Side-chain changes in a nanobody designed against a FaeA/PapI regulator

The target is a FaeA/PapI family transcriptional regulator from Serratia.

Target sequence: MTYFNQEQNHQLNTVRVALRALCLRECEQGVLPPQTRWPSTRDVAKCCDISIYIARYYLIKLVERKKAYVAPCSVKNSLRWCSAEFIISVEEHPYRRKINVPEASH

Starting nanobody sequence: QVQLQESGGGLVQAGGSLRLSCTTSGFTSDIFLLSWFRQAPGEEREFVGRIIVVLGDPRYADSVKGRFTISRDNAKNTFYLQMNSLKTEDTAVYYCAALLNEHVFYYWGQGTQVTVSS

Modelled complex:
């Protein structure tokens, strides 16, 4: 794992959040999109307003950190990426109880 | 100490409009997803709409599409649900819920009552 300075960590997180958002947008009816509809490097670069080279660098770093997947084969000469975290956004866990919906609710 | 506070609920005539607010405080990270849900007496909680914050990408339930709009005031950390052409079927307690960056669960508000009379 490569140690990053504060600026690099910020950029890594920006790419991570962008990838998660783009994957969620492509989800329909709770179904994981096929790899052909996974975000491309260009989609991530546009979302983050960075070059495709910078986007690819951080996407590779996310894969190394197990925060992203890359499709095993490119689609039309374009690498495709999927967040390892977007699926979690549809799950509910005990943590929601910290807000404590009024117990007299219903 | 994340808190979500809904406001703006009340009694309104059918065909009218109402704007709900969701004021957010105590956040240690940015909001990734902001959603609105509603629950009528004796019914399960129903999805109303959500916005993916970084994309500005709203999506709505079919029952409210074209009538309801989610927006945000970045200067005040407030999200809005603009409800137009209200129907008696829209009567419910409305909840906002936020999913923060790096989190896997919603934080919920306490809800605000909306009552639409004919």
């Amino acid at each position: 794992m490569t140690y990053f300075n504060q600026e690099q960590n910020h950029q890594l997180n920006t790419v991570r959040v962008a990838l998660r958002a783009l994957c969620l947008r492509e989800c329909e009816q709770g179904v994981l999109p096929p790899q052909t509809r996974w975000p491309s490097t260009r989609d991530v670069a546009k979302c983050c307003d960075i070059s495709i080279y910078i986007a690819r660098y951080y996407l590779i770093k996310l894969v190394e950190r197990k925060k992203a997947y890359v499709a095993p084969c490119s689609v039309k000469n374009s690498l495709r990426w999927c967040s390892a975290e977007f699926i979690i956004s549809v799950e509910e866990h005990p943590y929601r109880r910290k807000i404590n919906v009024p117990e007299a609710s219903h | 100490q994340v808190q979500l506070q809904e406001s703006g609920g009340g009694l309104v005539q059918a065909g009218g409009s109402l704007r709900l607010s969701c004021t957010t405080s105590g956040f240690t990270s940015d909001i990734f997803l902001l959603s609105w849900f509603r629950q009528a007496p004796g019914e399960e909680r129903e999805f109303v709409g959500r916005i993916i914050v970084v994309l500005g990408d709203p999506r709505y339930a079919d029952s409210v599409k074209g009538r309801f709009t989610i927006s945000r005031d970045n200067a005040k950390n407030t999200f809005y649900l603009q409800m137009n052409s209200l129907k008696t079927e829209d009567t419910a307690v409305y909840y906002c819920a936020a999913l923060l960056n790096e989190h896997v669960f919603y934080y919920w508000g306490q809800g605000t009552q909306v009552t639409v009379s004919s």

Every structure and outcome described here comes from computation, not from measurement.

Trial 1. With V54W in the nanobody's CDR2 (residues are numbered sequentially along each chain), predicted affinity decreases. Neither the starting design nor the variant can be placed reliably on the target, so contacts cannot explain why the bulky indole fares worse than valine. The starting design remains the parent sequence, the one on which the next change is made.

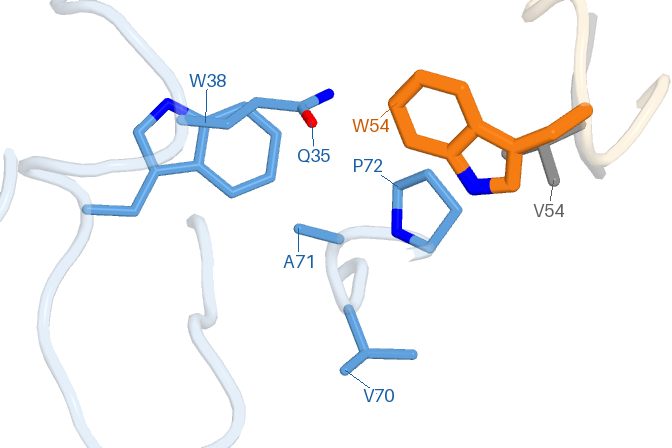
V54W near target Gln35, Trp38 and Val70, with the old binder laid onto the new pose, the old side chain in gray, the new one in orange and target residues in blue. Each close-up shows one of several predicted models, with close polar atoms joined by dashes; some don't hold up in repeat predictions, and the text doesn't count them.

Trial 2. F105G, in CDR3, gives a far better predicted binder and becomes the parent sequence. The nanobody now takes a defined position against the target helix that carries Arg16 to Arg25. Binder Gly105 makes no consistent contact itself, so the benefit seems indirect: removing the phenyl ring may relieve crowding or let the loop adopt a more suitable shape.

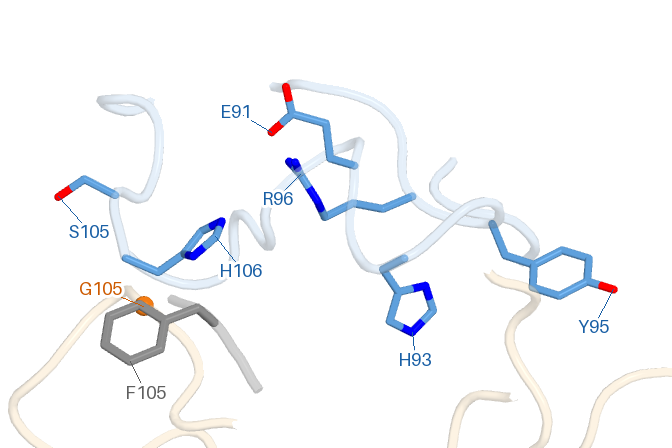
F105G, with target Glu91, His93, Tyr95 and Arg96.

Trial 3. R59E, in CDR2, is predicted to be very damaging. In the parent sequence, binder Arg59 hydrogen-bonds to the backbone of target Arg25 and Cys27; with glutamate, no reliable binding mode remains. A carboxylate cannot donate hydrogen bonds to backbone carbonyls, and its negative charge is probably unwelcome beside them.

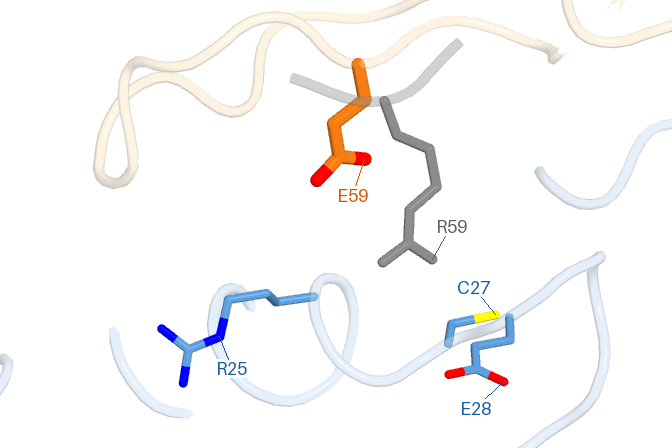
R59E, with target Arg25, Cys27 and Glu28.

Trial 4. R59K leaves predicted affinity about the same. Binder Lys59 only grazes target Cys27 and lacks arginine's hydrogen bonds, while the nanobody shifts so that its Val54 rests against target Val17. This suggests that a long, positively charged side chain matters more here than those particular bonds. The parent sequence keeps Arg59.

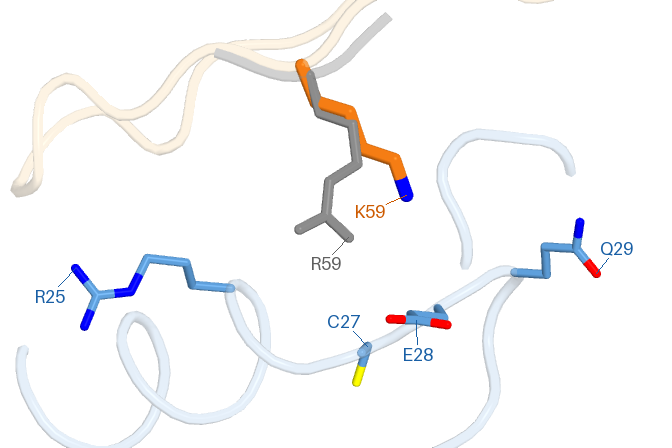
R59K, with target Arg25, Cys27, Glu28 and Gln29.

Trial 5. The modelled interaction gets much weaker with F32W+V104S+Y106S, and the variant has no dependable placement. In the parent sequence, Phe32 of CDR1 lies against target Val17, Arg20, Ala21 and Leu24, whereas Val104 and Tyr106 of CDR3 make no lasting contact. Tryptophan may be too large for that patch, but the two serines could also unsettle CDR3.

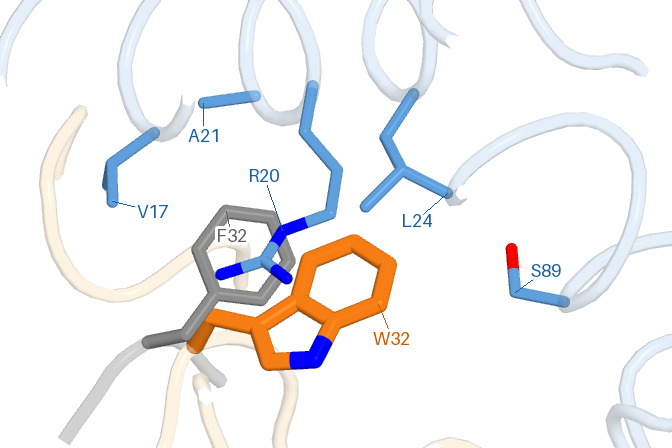
F32W, with target Val17, Arg20, Ala21 and Leu24.

Trial 6. I52F, in CDR2, is predicted to bind far worse. Binder Ile52 fits against Ala21, Leu24 and Arg25 on one face of the target helix, and with phenylalanine the complex is no longer well defined. Both side chains are hydrophobic, so the likely problem is shape: a broad, rigid ring may not fit where a compact, branched chain does.

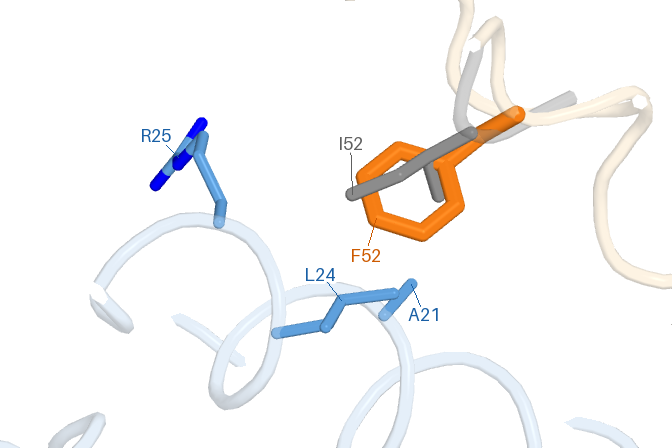
I52F laid onto the earlier design's pose, with target Ala21, Leu24 and Arg25.

Trial 7. D57E+R59G+N101P makes a much poorer predicted binder, with no reliable placement. All three original residues engage the target: binder Asp57 lies against Arg25, binder Arg59 bonds to the target backbone, and binder Asn101 touches Val17 while its main chain hydrogen-bonds to Arg16 and Arg20. Glycine removes a positive charge and proline restricts the main chain, either of which could hurt, but the trial does not separate the changes.

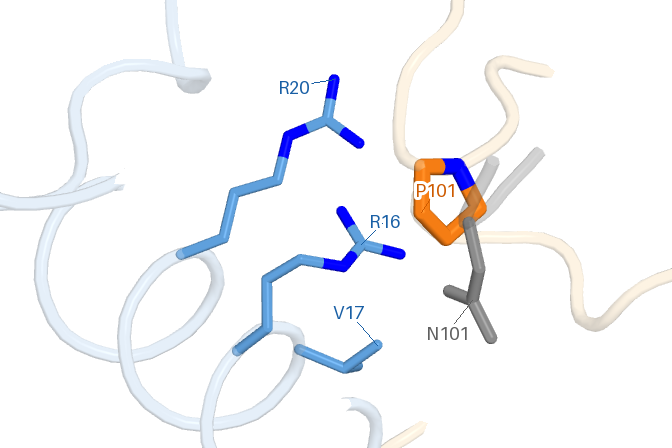
N101P laid onto the earlier design's pose, with target Arg16, Val17 and Arg20.

Trial 8. Predicted affinity decreases sharply with L33I+L55I+E102S. In the parent sequence, Leu33 brushes target Leu24, Leu55 sits against target Ala21, Leu22 and Arg25, and Glu102 forms a salt bridge with target Arg16. The variant cannot be positioned with confidence. Serine gives up the charge pairing and isoleucine branches closer to the backbone than leucine, so both electrostatics and fit may contribute.

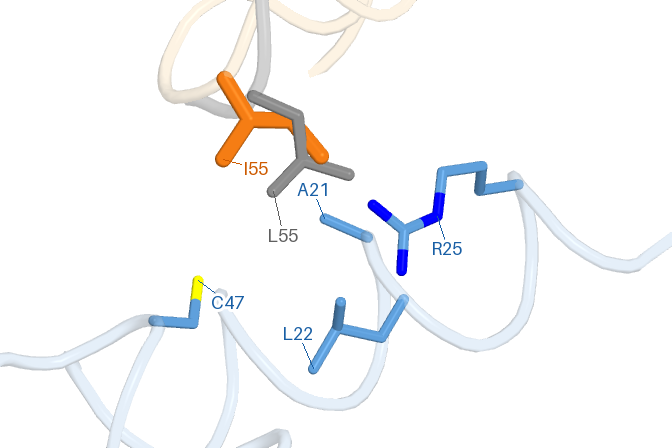
L55I laid onto the earlier design's pose, with target Ala21, Leu22, Arg25 and Cys47.

Trial 9. R59Y is predicted to be strongly damaging. The hydrogen bonds from binder Arg59 to the backbone of target Arg25 and Cys27 give way to an uncertain binding mode. Tyrosine can donate a hydrogen bond, but it is neutral and stiff. Alongside the glutamate and lysine results, this points to a preference for a flexible, positive side chain.

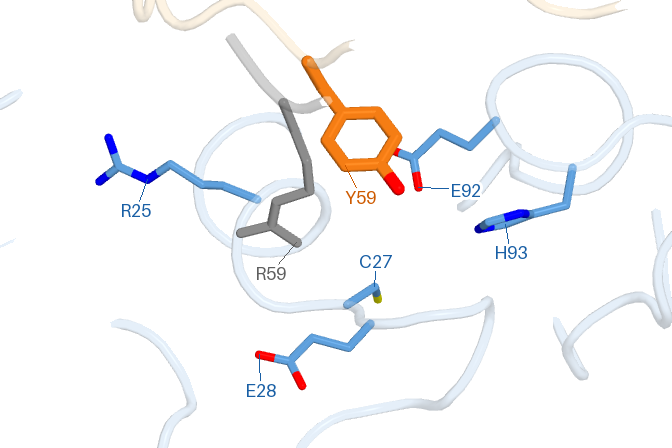
R59Y, with target Arg25, Cys27, Glu28, Glu92 and His93.

Trial 10. With F32D+E102Q+H103D, the modelled interaction gets far weaker, and no trustworthy arrangement emerges. Aspartate puts a charge where binder Phe32 covered a largely nonpolar patch, and glutamine cannot keep the salt bridge from binder Glu102 to target Arg16. Binder His103 had only a glancing contact with target Arg20. Lost hydrophobic packing is a plausible cause, though no single change can be blamed.

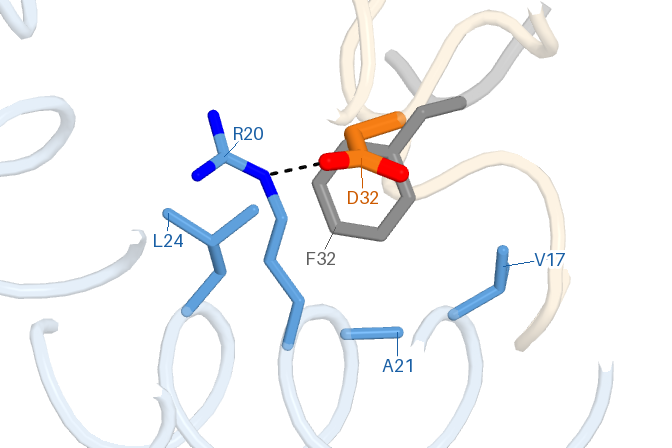
F32D, with target Val17, Arg20, Ala21 and Leu24.

Trial 11. Predicted affinity increases greatly with L99Q, in CDR3, which enters the parent sequence. Binder Leu99 only skimmed target Arg20, and Gln99 touches target Arg20 and Ser89 just as lightly. The larger differences lie elsewhere as the nanobody shifts: its Phe37 meets target Tyr95, its Leu100 backbone hydrogen-bonds to target Arg20, and its Val104 settles against target Glu85. A polar amide probably suits these surroundings better than leucine, letting CDR3 seat more closely.

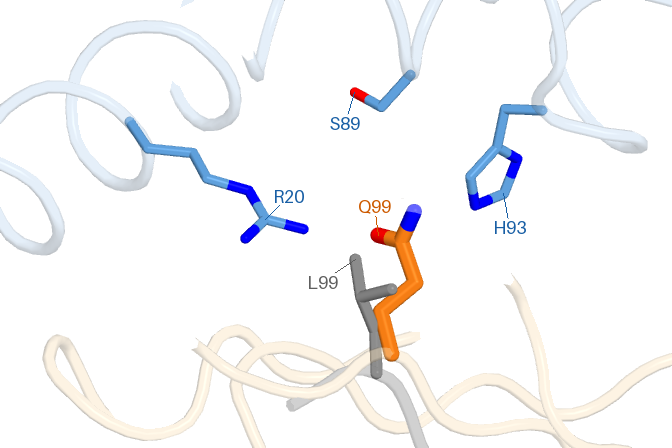
L99Q, with target Arg20, Ser89 and His93.

Trial 12. Y106M is predicted to bind much worse. In the new parent sequence, Tyr106 hydrogen-bonds to target His93 and lies against both it and Pro94. Methionine holds no stable contact, the nanobody moves, and the contacts just gained by binder Phe37, Leu100 and Val104 disappear. The ring may help brace this arrangement in a way that a flexible chain cannot.

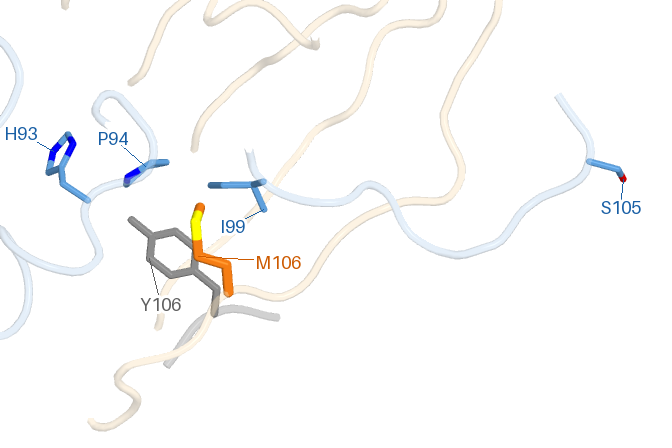
Y106M, with target His93, Pro94 and Ile99.

Trial 13. L55A+N101D+G105Y is a far poorer predicted binder, lacking a well-defined position. Alanine shortens the side chain that covered target Ala21, Leu22 and Arg25, and aspartate adds a charge where binder Asn101 met target Val17. Tyrosine returns an aromatic ring to binder position 105. Trial 2 makes that ring a suspect, but any of the three changes could contribute.

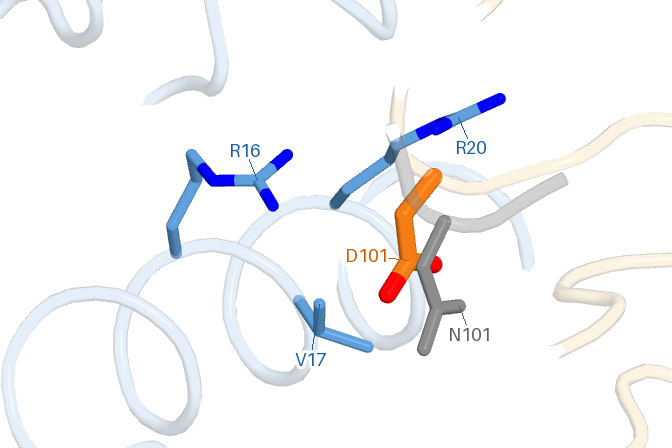
N101D laid onto the earlier design's pose, with target Arg16, Val17 and Arg20.

Trial 14. The modelled interaction gets weaker with Y106I. Binder Ile106 still rests on target Pro94 but loses tyrosine's packing and hydrogen bond with target His93, and binder Val104 comes away from target Glu85. The penalty is smaller than for methionine, perhaps because the branched side chain preserves part of the ring's packing.

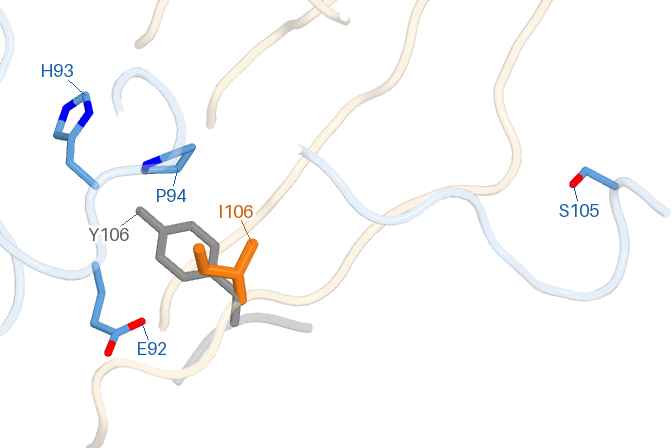
Y106I, with target Glu92, His93 and Pro94.

Trial 15. V54L+H103S+G105S is predicted to be advantageous, and all three changes join the parent sequence. Binder Val54 reached only target Val17, whereas Leu54 also covers Ala18, Ala21 and Cys47. Binder Ser103 keeps histidine's main-chain hydrogen bond to target Arg20, and binder Ser105, like glycine, makes no persistent contact. Binder Phe37 leaves target Tyr95, and binder Arg59 loses its bond to target Cys27. Leucine's wider hydrophobic coverage may outweigh those losses, although its contribution is not isolated.

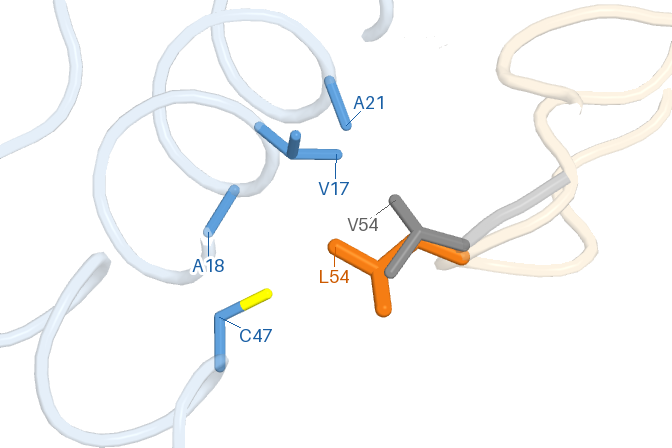
V54L, with target Val17, Ala18, Ala21 and Cys47.

Trial 16. F32L+N101S+S103N is predicted to be tolerated, with no clear gain or loss. Binder Leu32 keeps contact with target Arg20, Ala21 and Leu24 but misses Val17. Binder positions 101 and 103 retain their hydrogen bonds to the target arginines, as is reasonable for bonds made by the main chain. Binder Val104 and Trp108 pick up target Ile88 and Pro94, respectively, while binder Leu54 loses target Cys47. The changes are not carried forward.

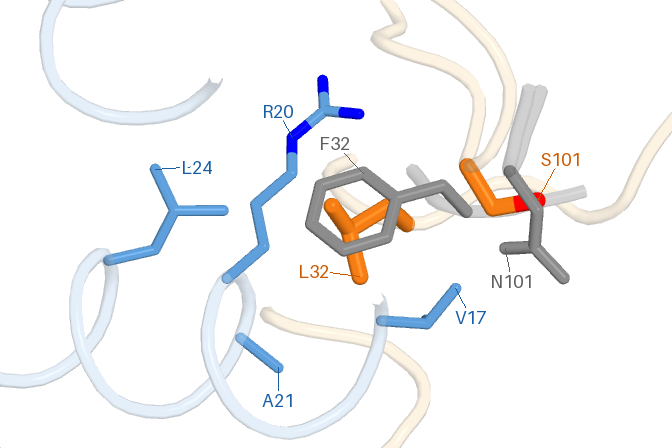
F32L and N101S, with target Val17, Arg20, Ala21 and Leu24.

Trial 17. Predicted affinity is essentially unchanged by Y106F, and the parent sequence keeps tyrosine. Binder Tyr106 no longer has a consistent contact in this background, whereas Phe106 lies against target His93 and binder Gln99 gains a hydrogen bond to target Ser89. The hydroxyl seems dispensable here. The ring may be what counts, though methionine and isoleucine were tried in an earlier parent sequence.

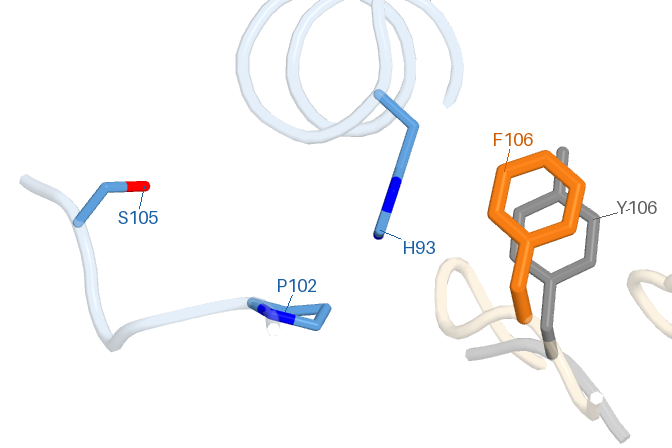
Y106F, with target His93, Pro102 and Ser105.

The best design overall carries V54L+L99Q+H103S+F105S relative to the start. It is predicted to bind far better, and its interface is modelled with confidence.

Final nanobody sequence: QVQLQESGGGLVQAGGSLRLSCTTSGFTSDIFLLSWFRQAPGEEREFVGRIIVLLGDPRYADSVKGRFTISRDNAKNTFYLQMNSLKTEDTAVYYCAAQLNESVSYYWGQGTQVTVSS

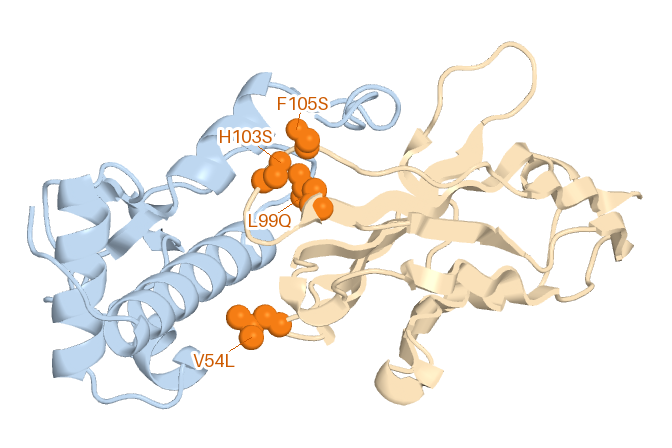
The whole final complex, with the target in pale blue, the binder in pale orange and the side chains that differ from the start as orange spheres.

The predictions favor a binder that covers the target helix from Val17 to Arg25 with well-fitted hydrophobic side chains: phenylalanine at binder position 32, isoleucine at 52, and leucine at 33, 54 and 55. Leucine also appears acceptable at 32. Beside this patch, binder Asp57 rests against target Arg25, and position 59 is best kept positive, as arginine or lysine. Framework Glu44 of the binder adds a contact with target Lys98.

In CDR3, the predictions favor a loop whose main chain, at positions 100, 101 and 103, hydrogen-bonds to target Arg20, with 101 also reaching target Arg16. Serine and asparagine both appear workable at 101 and 103. Binder position 99 does better with glutamine, which bonds to target Arg20 in the final model, than with leucine, and binder Val104 supplies packing against target Glu85. A small residue is favored at binder position 105, and probably an aromatic one at 106.

The predictions argue against phenylalanine at binder positions 52 and 105, glutamate or tyrosine at 59, and methionine or isoleucine at 106. Tryptophan at 54 is disfavored too, though it was tried only in the poorly defined starting complex. Aspartate or tryptophan at 32, alanine or isoleucine at 55, proline or aspartate at 101, and loss of the charge at 102 occur only in combinations predicted to bind much worse, so they call for caution without being individually ruled out.